# Shaping a minibinder for an oxidoreductase subunit

Our target was the putative delta subunit of 2-oxoglutarate oxidoreductase from Conexivisphaera calida, or possibly one domain of it. Its site combined a largely hydrophobic helical patch, neighbouring loops and an exposed strand edge.

Here is the target: MDPGVEARGRTTRWEVRIDPGRCKGCGICVAACPMGNLRLSDSVNGLGYHYVEWSYEGTVGPCTGCTACYWVCPEYSILEIVEAGREEGREV

And here is the 90-residue starting binder: GEPEYFRFRHGGAVMFFTERMADRIVRIVRENPTDRYVLESIYRRHARRLRYLRESAAEVAGDPEARRYHAKRIEVLERFVARLAAALAQ

Predicted structure:
């Protein structure tokens, strides 16, 4: 697995897109992320749950794009993983 | 050994699946005291998506590349759903 490196070569930077309104705060995706890129917010969503937040710089390291968080989410709150440094097709 | 995975893309989205990842997810869910409810919820959400994909094949009928992506998504989801069902049967 190639690590994301910001040196003078190319790097793949991943972004995890989340719909926080669907999240019920089960925390399983937090446990599933090997890099520590997910946490439950101090705030609540419209359902009253502490919803998941994502950051690129995790407690272990940058997101690797493994997609485990997508597969484990029972609510489809984690929608997709995209290549943030490659805005192919500029899909606004 | 060699990782068994496939990547598929629609627009900017990327999806990876490996058998090792599926096994790890099942273990993580089962370590939760309420893991059967959560595991059943994960199963139902993916099974619903699988049904949707199977029923929406006509939407991609006119685009060979889209058809290949659609078929791969179905294959991946079938394998994941099957592993979830096996875990629920234990």
């Amino acid at each position: 697995m190639d690590p994301g490196v910001e040196a003078r070569g190319r790097t793949t930077r991943w972004e995890v897109r989340i719909d926080p309104g669907r999240c019920k705060g089960c925390g399983i995706c937090v446990a599933a992320c090997p890099m520590g890129n997910l946490r439950l917010s101090d705030s609540v969503n419209g359902l009253g749950y502490h919803y998941v937040e994502w950051s690129y710089e995790g407690t272990v390291g940058p997101c690797t794009g493994c997609t485990a968080c997508y597969w484990v989410c029972p609510e489809y709150s984690i929608l997709e993983i995209v290549e943030a440094g490659r805005e192919e097709g500029r899909e606004v | 050994g060699e990782p068994e995975y496939f990547r598929f893309r629609h627009g900017g989205a990327v999806m990876f699946f490996t058998e090792r990842m599926a096994d790890r997810i099942v273990r993580i869910v089962r370590e939760n005291p309420t893991d059967r409810y959560v595991l059943e919820s994960i199963y139902r959400r993916h099974a619903r998506r699988l049904r949707y994909l199977r029923e929406s094949a006509a939407e991609v009928a006119g685009d060979p590349e889209a058809r290949r992506y659609h078929a791969k998504r179905i294959e991946v989801l079938e394998r994941f759903v099957a592993r979830l069902a096996a875990a629920l049967a234990q």

Keep in mind that every structure and binding change here was computed, not measured.

At the start, the binder's Met15, Phe17, Met21, Ile25, His46, Val76 and Phe80 gathered around target Trp71. Binder Ile42 rested on target Val72 and Pro74, while binder Val14 shared a backbone hydrogen bond with target Ile81. Each trial mutated the best binder so far, which we'll call the working design.

## Trial 1

So, the I42A, R49M variant versus the working design: it was predicted to bind far more weakly. Binder Ile42 had covered target Val72 and Pro74, and Arg49 had leaned on target Tyr76. The variant could not be placed reliably. Alanine may have been too small to cover that hydrophobic spot, though we can't separate the two mutations.

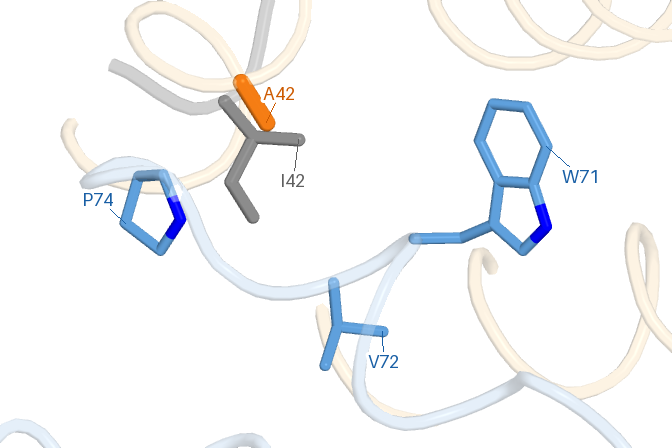
I42A beside target Trp71, Val72 and Pro74, with the old side chain gray, the new one orange and target residues blue. In every panel, a dashed line is a polar contact in that particular model; the text goes by what most predictions agree on, which may be fewer bonds.

## Trial 2

With F17M and R24V, the modelled grip neither tightened nor loosened, so the working design stayed. Methionine met target Trp71, as phenylalanine had. Valine gave up arginine's hydrogen bond to the backbone of target Ala32, suggesting that this bond was dispensable here.

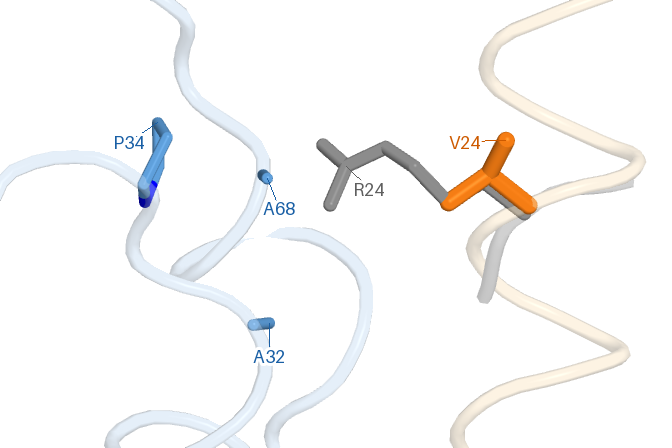
R24V near target Ala32, Pro34 and Ala68.

## Trial 3

Benchmarked against the working design, the G11H, M21V, R24I, I42M variant ranked lower for predicted binding. In a shifted pose, binder Val21 kept target Ala68 but lost Trp71, as did binder Val76. The new Ile24 only grazed target Ala32, His11 found no steady partner, and Met42 kept isoleucine's contacts. Thinner packing around target Trp71 may have mattered, although binder Arg49 gained contact there.

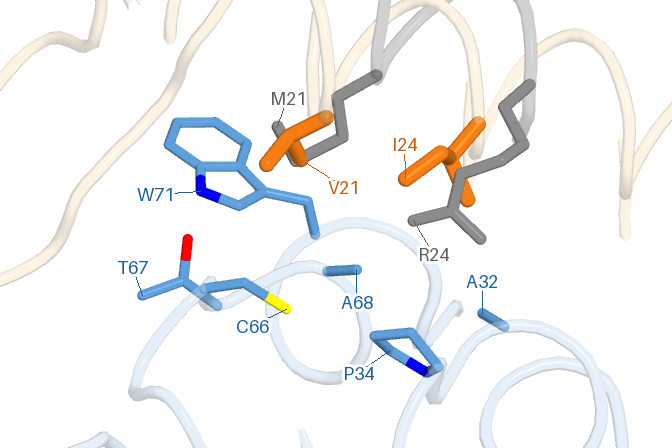
M21V and R24I with target Ala32, Pro34, Ala68 and Trp71.

## Trial 4

Together, V14L, M21L, S41G and R45D were expected to weaken binding greatly. No dependable arrangement emerged. Binder Arg45 had lain against target Pro74 and Tyr76; aspartate is shorter and might be repelled by target Glu75. Glycine can also destabilize a helix, so we have several suspects.

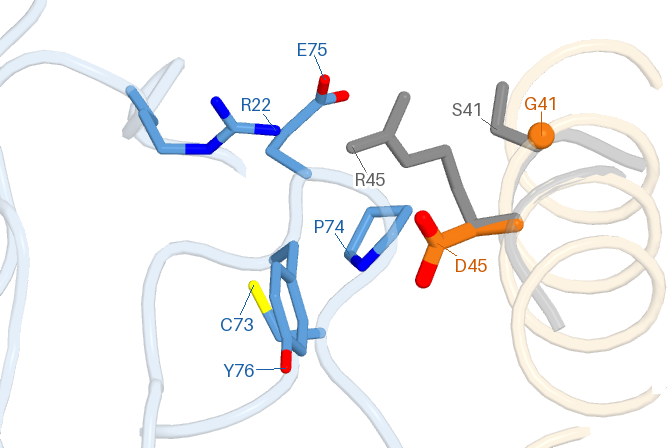
R45D and S41G near target Pro74, Glu75 and Tyr76.

## Trial 5

Now, R45W with H46L versus the working design: predicted binding was much weaker, and the binder's position uncertain. Binder His46 had both touched target Trp71 and hydrogen-bonded to its backbone. Leucine's side chain cannot make that bond, and a bulky tryptophan may have fitted poorly beside target Pro74 and Tyr76.

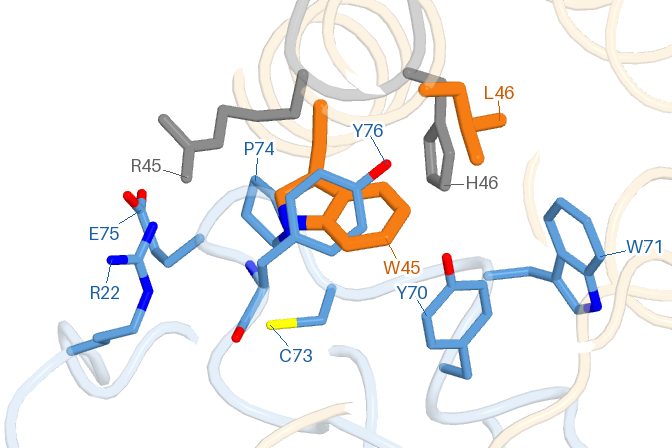
R45W and H46L, overlaid on the earlier pose, with target Tyr70, Trp71, Pro74 and Tyr76.

## Trial 6

The computed grip of the M15N, H46I variant loosened. With no trustworthy pose, we can only consider what was removed: methionine's contacts with target Tyr70 and Trp71, and histidine's packing and hydrogen bond at that same tryptophan. Suspicion again fell on losing binder His46, though it had not changed alone.

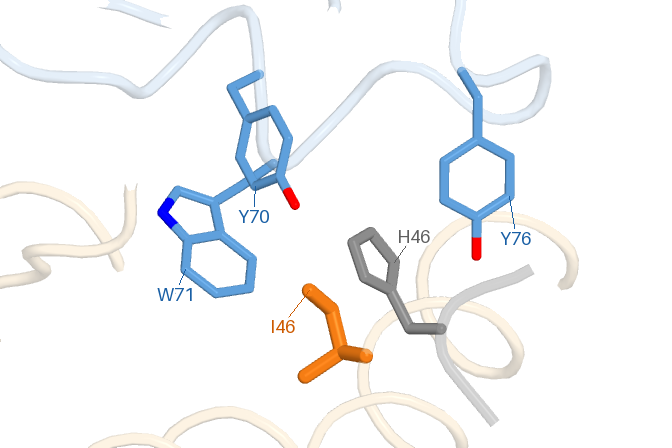
H46I beside target Tyr70, Trp71 and Tyr76.

## Trial 7

Set against the working design, the I42F, F80W variant ranked about equally for predicted binding and was not kept. Binder Phe42 reached target Ile28 as well as Val72 and Pro74, and binder Trp80 hydrogen-bonded to the backbone of target Trp71. But the pose moved, and binder Ile25 and His46 stopped packing against that tryptophan. Gains and losses plausibly cancelled.

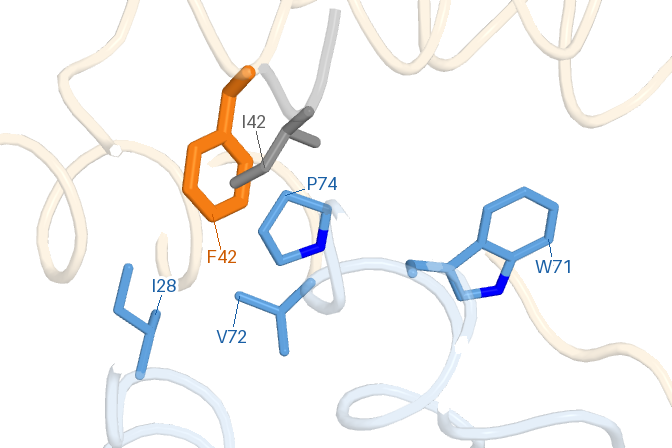
I42F among target Ile28, Trp71, Val72 and Pro74.

## Trial 8

A13Y and I28V were expected to improve binding, and both entered the working design. Tyrosine lay against target Glu80, just as alanine had, and valine kept isoleucine's contacts with target Ala31 and Ala32. The partners were unchanged, so the contacts don't explain the gain.

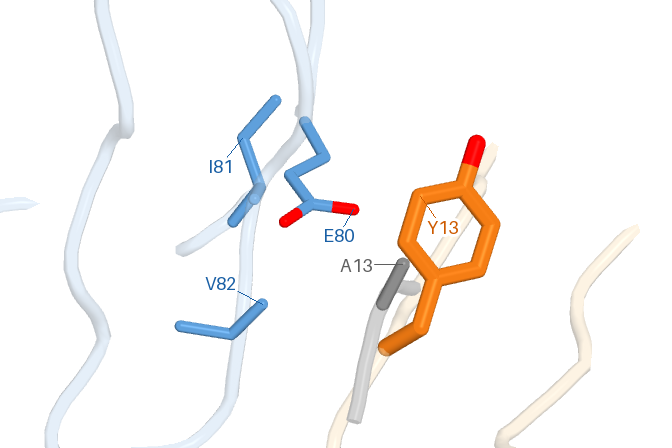
A13Y alongside target Glu80, Ile81 and Val82.

## Trial 9

So, G12L with I42A versus the working design: modelled binding was far weaker, with no convincing placement. Binder Gly12 had made a backbone hydrogen bond with target Glu83, which leucine may have disturbed. Notice, too, that I42A had now appeared in two large predicted losses, consistent with target Val72 and Pro74 needing a bigger partner.

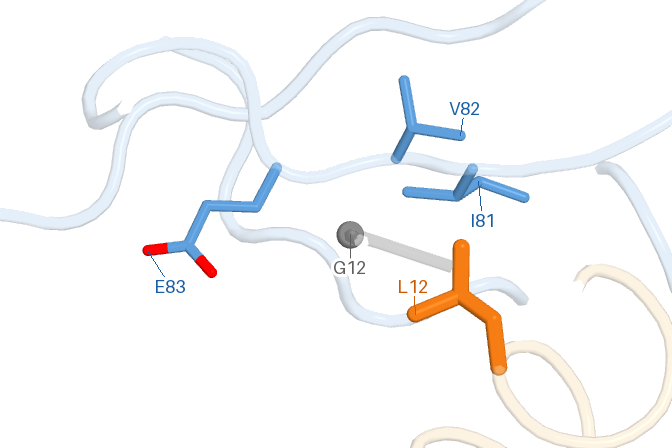
G12L, overlaid on the earlier pose, by target Ile81, Val82 and Glu83.

## Trial 10

With R49I and F80Q, the predicted grip loosened. Binder Ile49 picked up target Trp71, but Gln80 lost phenylalanine's contact there. The binder also shifted, giving up backbone hydrogen bonds to target Ile81 and Glu83, and a salt bridge from its Arg9 to the latter. A polar amide was probably a poor substitute for the aromatic ring.

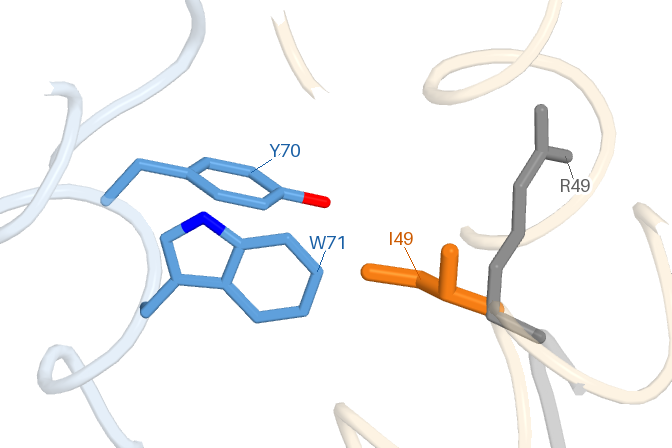
R49I with target Tyr70 and Trp71, the old binder overlaid on the new pose.

## Trial 11

Benchmarked against the working design, the G12W, V76Y variant ranked far lower for computed binding. Binder Gly12 had bonded to target Glu83, and Val76 had touched target Trp71. Large rings might have crowded either spot, but the modelled complex was too uncertain to tell.

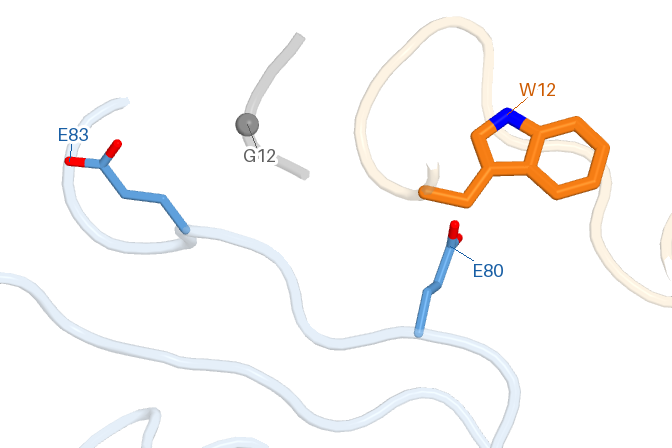
G12W, overlaid on the earlier pose, near target Glu80 and Glu83.

## Trial 12

R24Y, I25R, N32D and F80L were expected to weaken binding sharply. Again, the binder had no reliable placement. Its Ile25 had nestled against target Trp71 and Val72, where burying arginine's charge would likely be costly. The mutations also put a charge beside target Ile28 and took a ring away from target Trp71, so the blame may be shared.

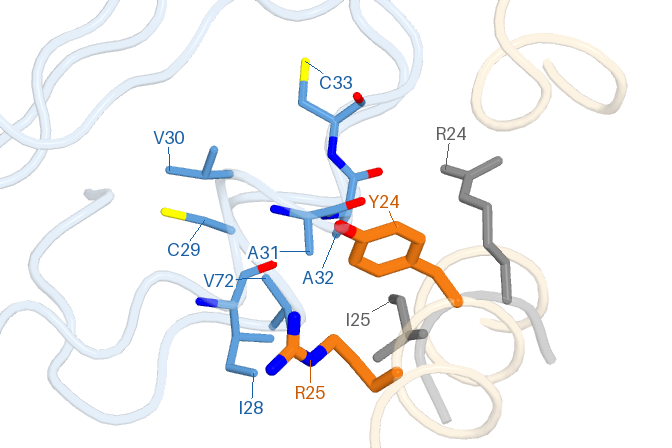
I25R and R24Y, overlaid on the earlier pose, with target Ile28, Ala31, Ala32 and Val72.

## Trial 13

Next, G12P, M15R, I25L and S41R versus the working design: the variant was predicted to bind tighter, and all four were carried forward. Proline traded glycine's hydrogen bond with target Glu83 for packing against target Thr67. Leucine kept target Trp71 and Val72 and added Ala68. Binder Arg41 formed a salt bridge with target Glu75, where serine had merely brushed Pro74.

Meanwhile, the pose shifted: binder Arg15 had no steady contact, and Val14 left target Trp14 and Ile81. The new packing and charge pairing apparently outweighed those losses, but no single mutation can take the credit.

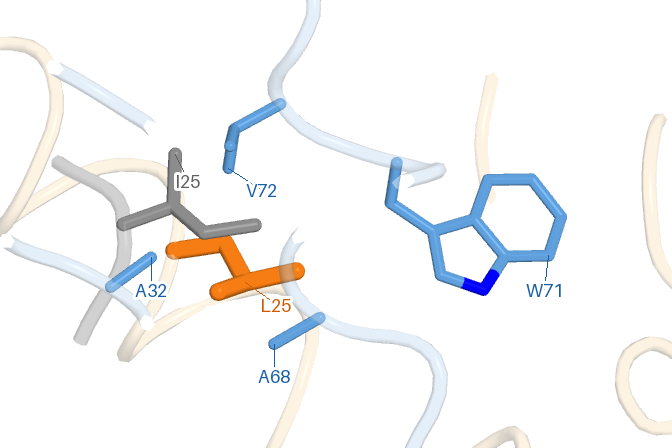
I25L among target Ala32, Ala68, Trp71 and Val72.

## Trial 14

The modelled grip of the T34V, F80I variant loosened greatly. Binder position 34 moved from target Cys26 to Ile28. Isoleucine still touched target Trp71, but in the altered pose binder Val76 no longer did. Perhaps an aromatic ring at position 80 supported that cluster in a way a branched side chain could not.

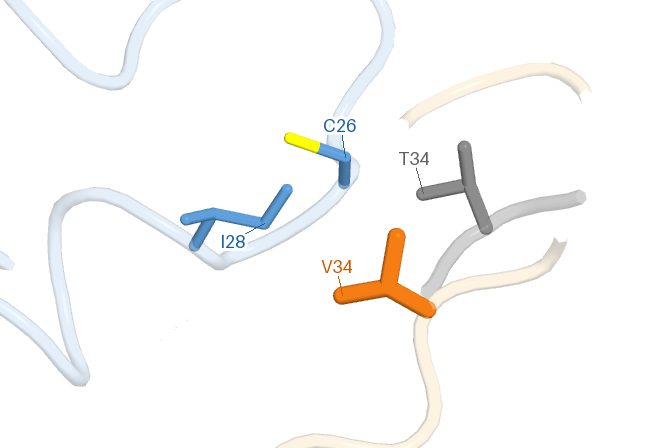
T34V near target Cys26 and Ile28.

## Trial 15

Compared with the working design, the R45K, L53V variant ranked higher for predicted binding and replaced it. Lysine kept arginine's hydrogen bond to the backbone of target Cys73 and its packing against Tyr76, but let go of target Tyr70. Binder position 53 had no steady contact before or after. The pose shifted, yet the contacts offer no clear explanation.

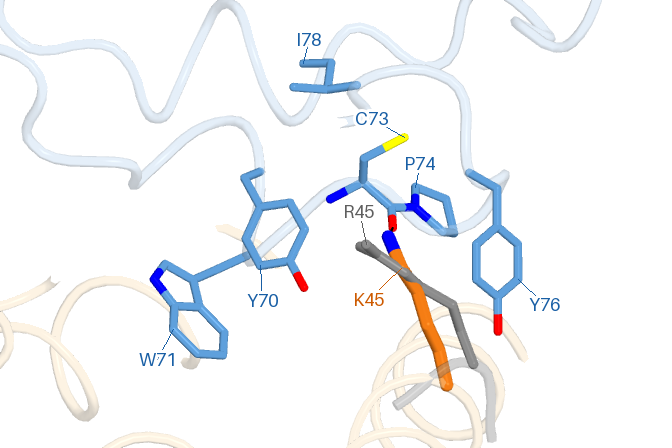
R45K with target Tyr70, Cys73, Pro74 and Tyr76.

## Trial 16

F17M and N32Q were expected to improve binding, and both were kept. Methionine preserved the contact with target Trp71. Glutamine settled against target Ile28, which asparagine had only skimmed, and binder Thr34 moved there from target Cys26. Glutamine's extra reach is a tempting explanation, but neither mutation was tested alone.

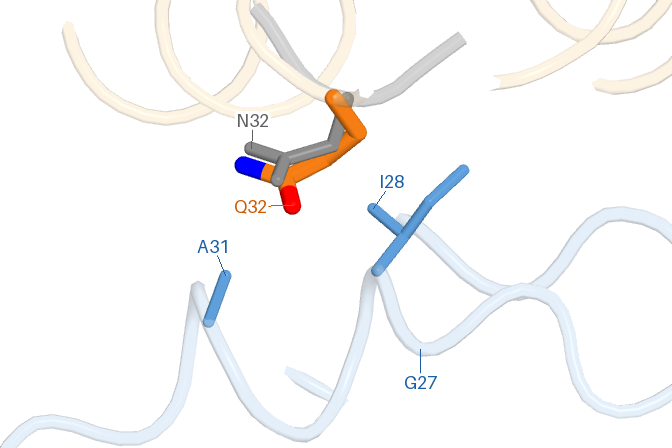
N32Q beside target Gly27, Ile28 and Ala31.

## What this target wants

The best design came from trial 16, with predicted binding far better than at the start. It carried G12P, A13Y, M15R, F17M, I25L, I28V, N32Q, S41R, R45K and L53V.

Here is its sequence: GEPEYFRFRHGPYVRFMTERMADRLVRVVREQPTDRYVLERIYRKHARRLRYVRESAAEVAGDPEARRYHAKRIEVLERFVARLAAALAQ

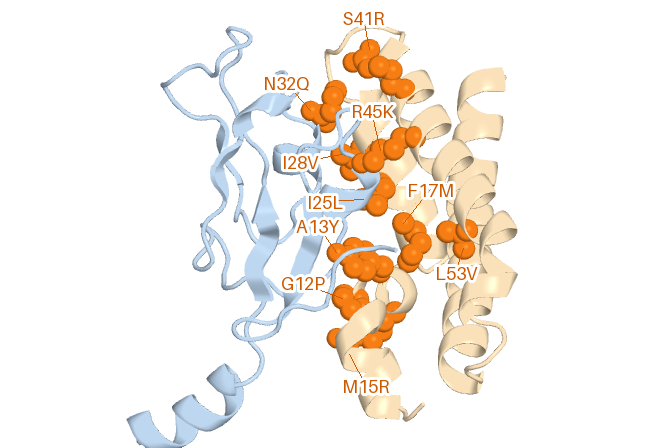
The whole final complex, with the target pale blue, the binder pale orange and side chains that differ from the start as orange spheres.

So what did the predictions favor? Above all, they favored a snug enclosure for target Trp71, formed in the confidently modelled final interface by binder Met17, Leu25, His46, Val76, Leu77 and Phe80. The preferred choices were an aliphatic side chain at 25, a hydrogen-bonding histidine at 46 and an aromatic ring at 80.

Beside that, they favored a sizeable hydrophobic residue at binder position 42, over target Val72 and Pro74, and long, positive side chains at 41 and 45, facing target Glu75 and Tyr76 respectively. Around the rim, binder Pro12 and Tyr13 covered target Thr67, binder Val28 met target Ala31 and Ala32, and binder Gln32 reached target Ile28.

Because mutations always came in groups, our warnings remain inferences. On the binder, the predictions argued against alanine at 42, arginine at 25, leucine or tryptophan at 12, aspartate or tryptophan at 45, and giving up either His46 or the ring at 80.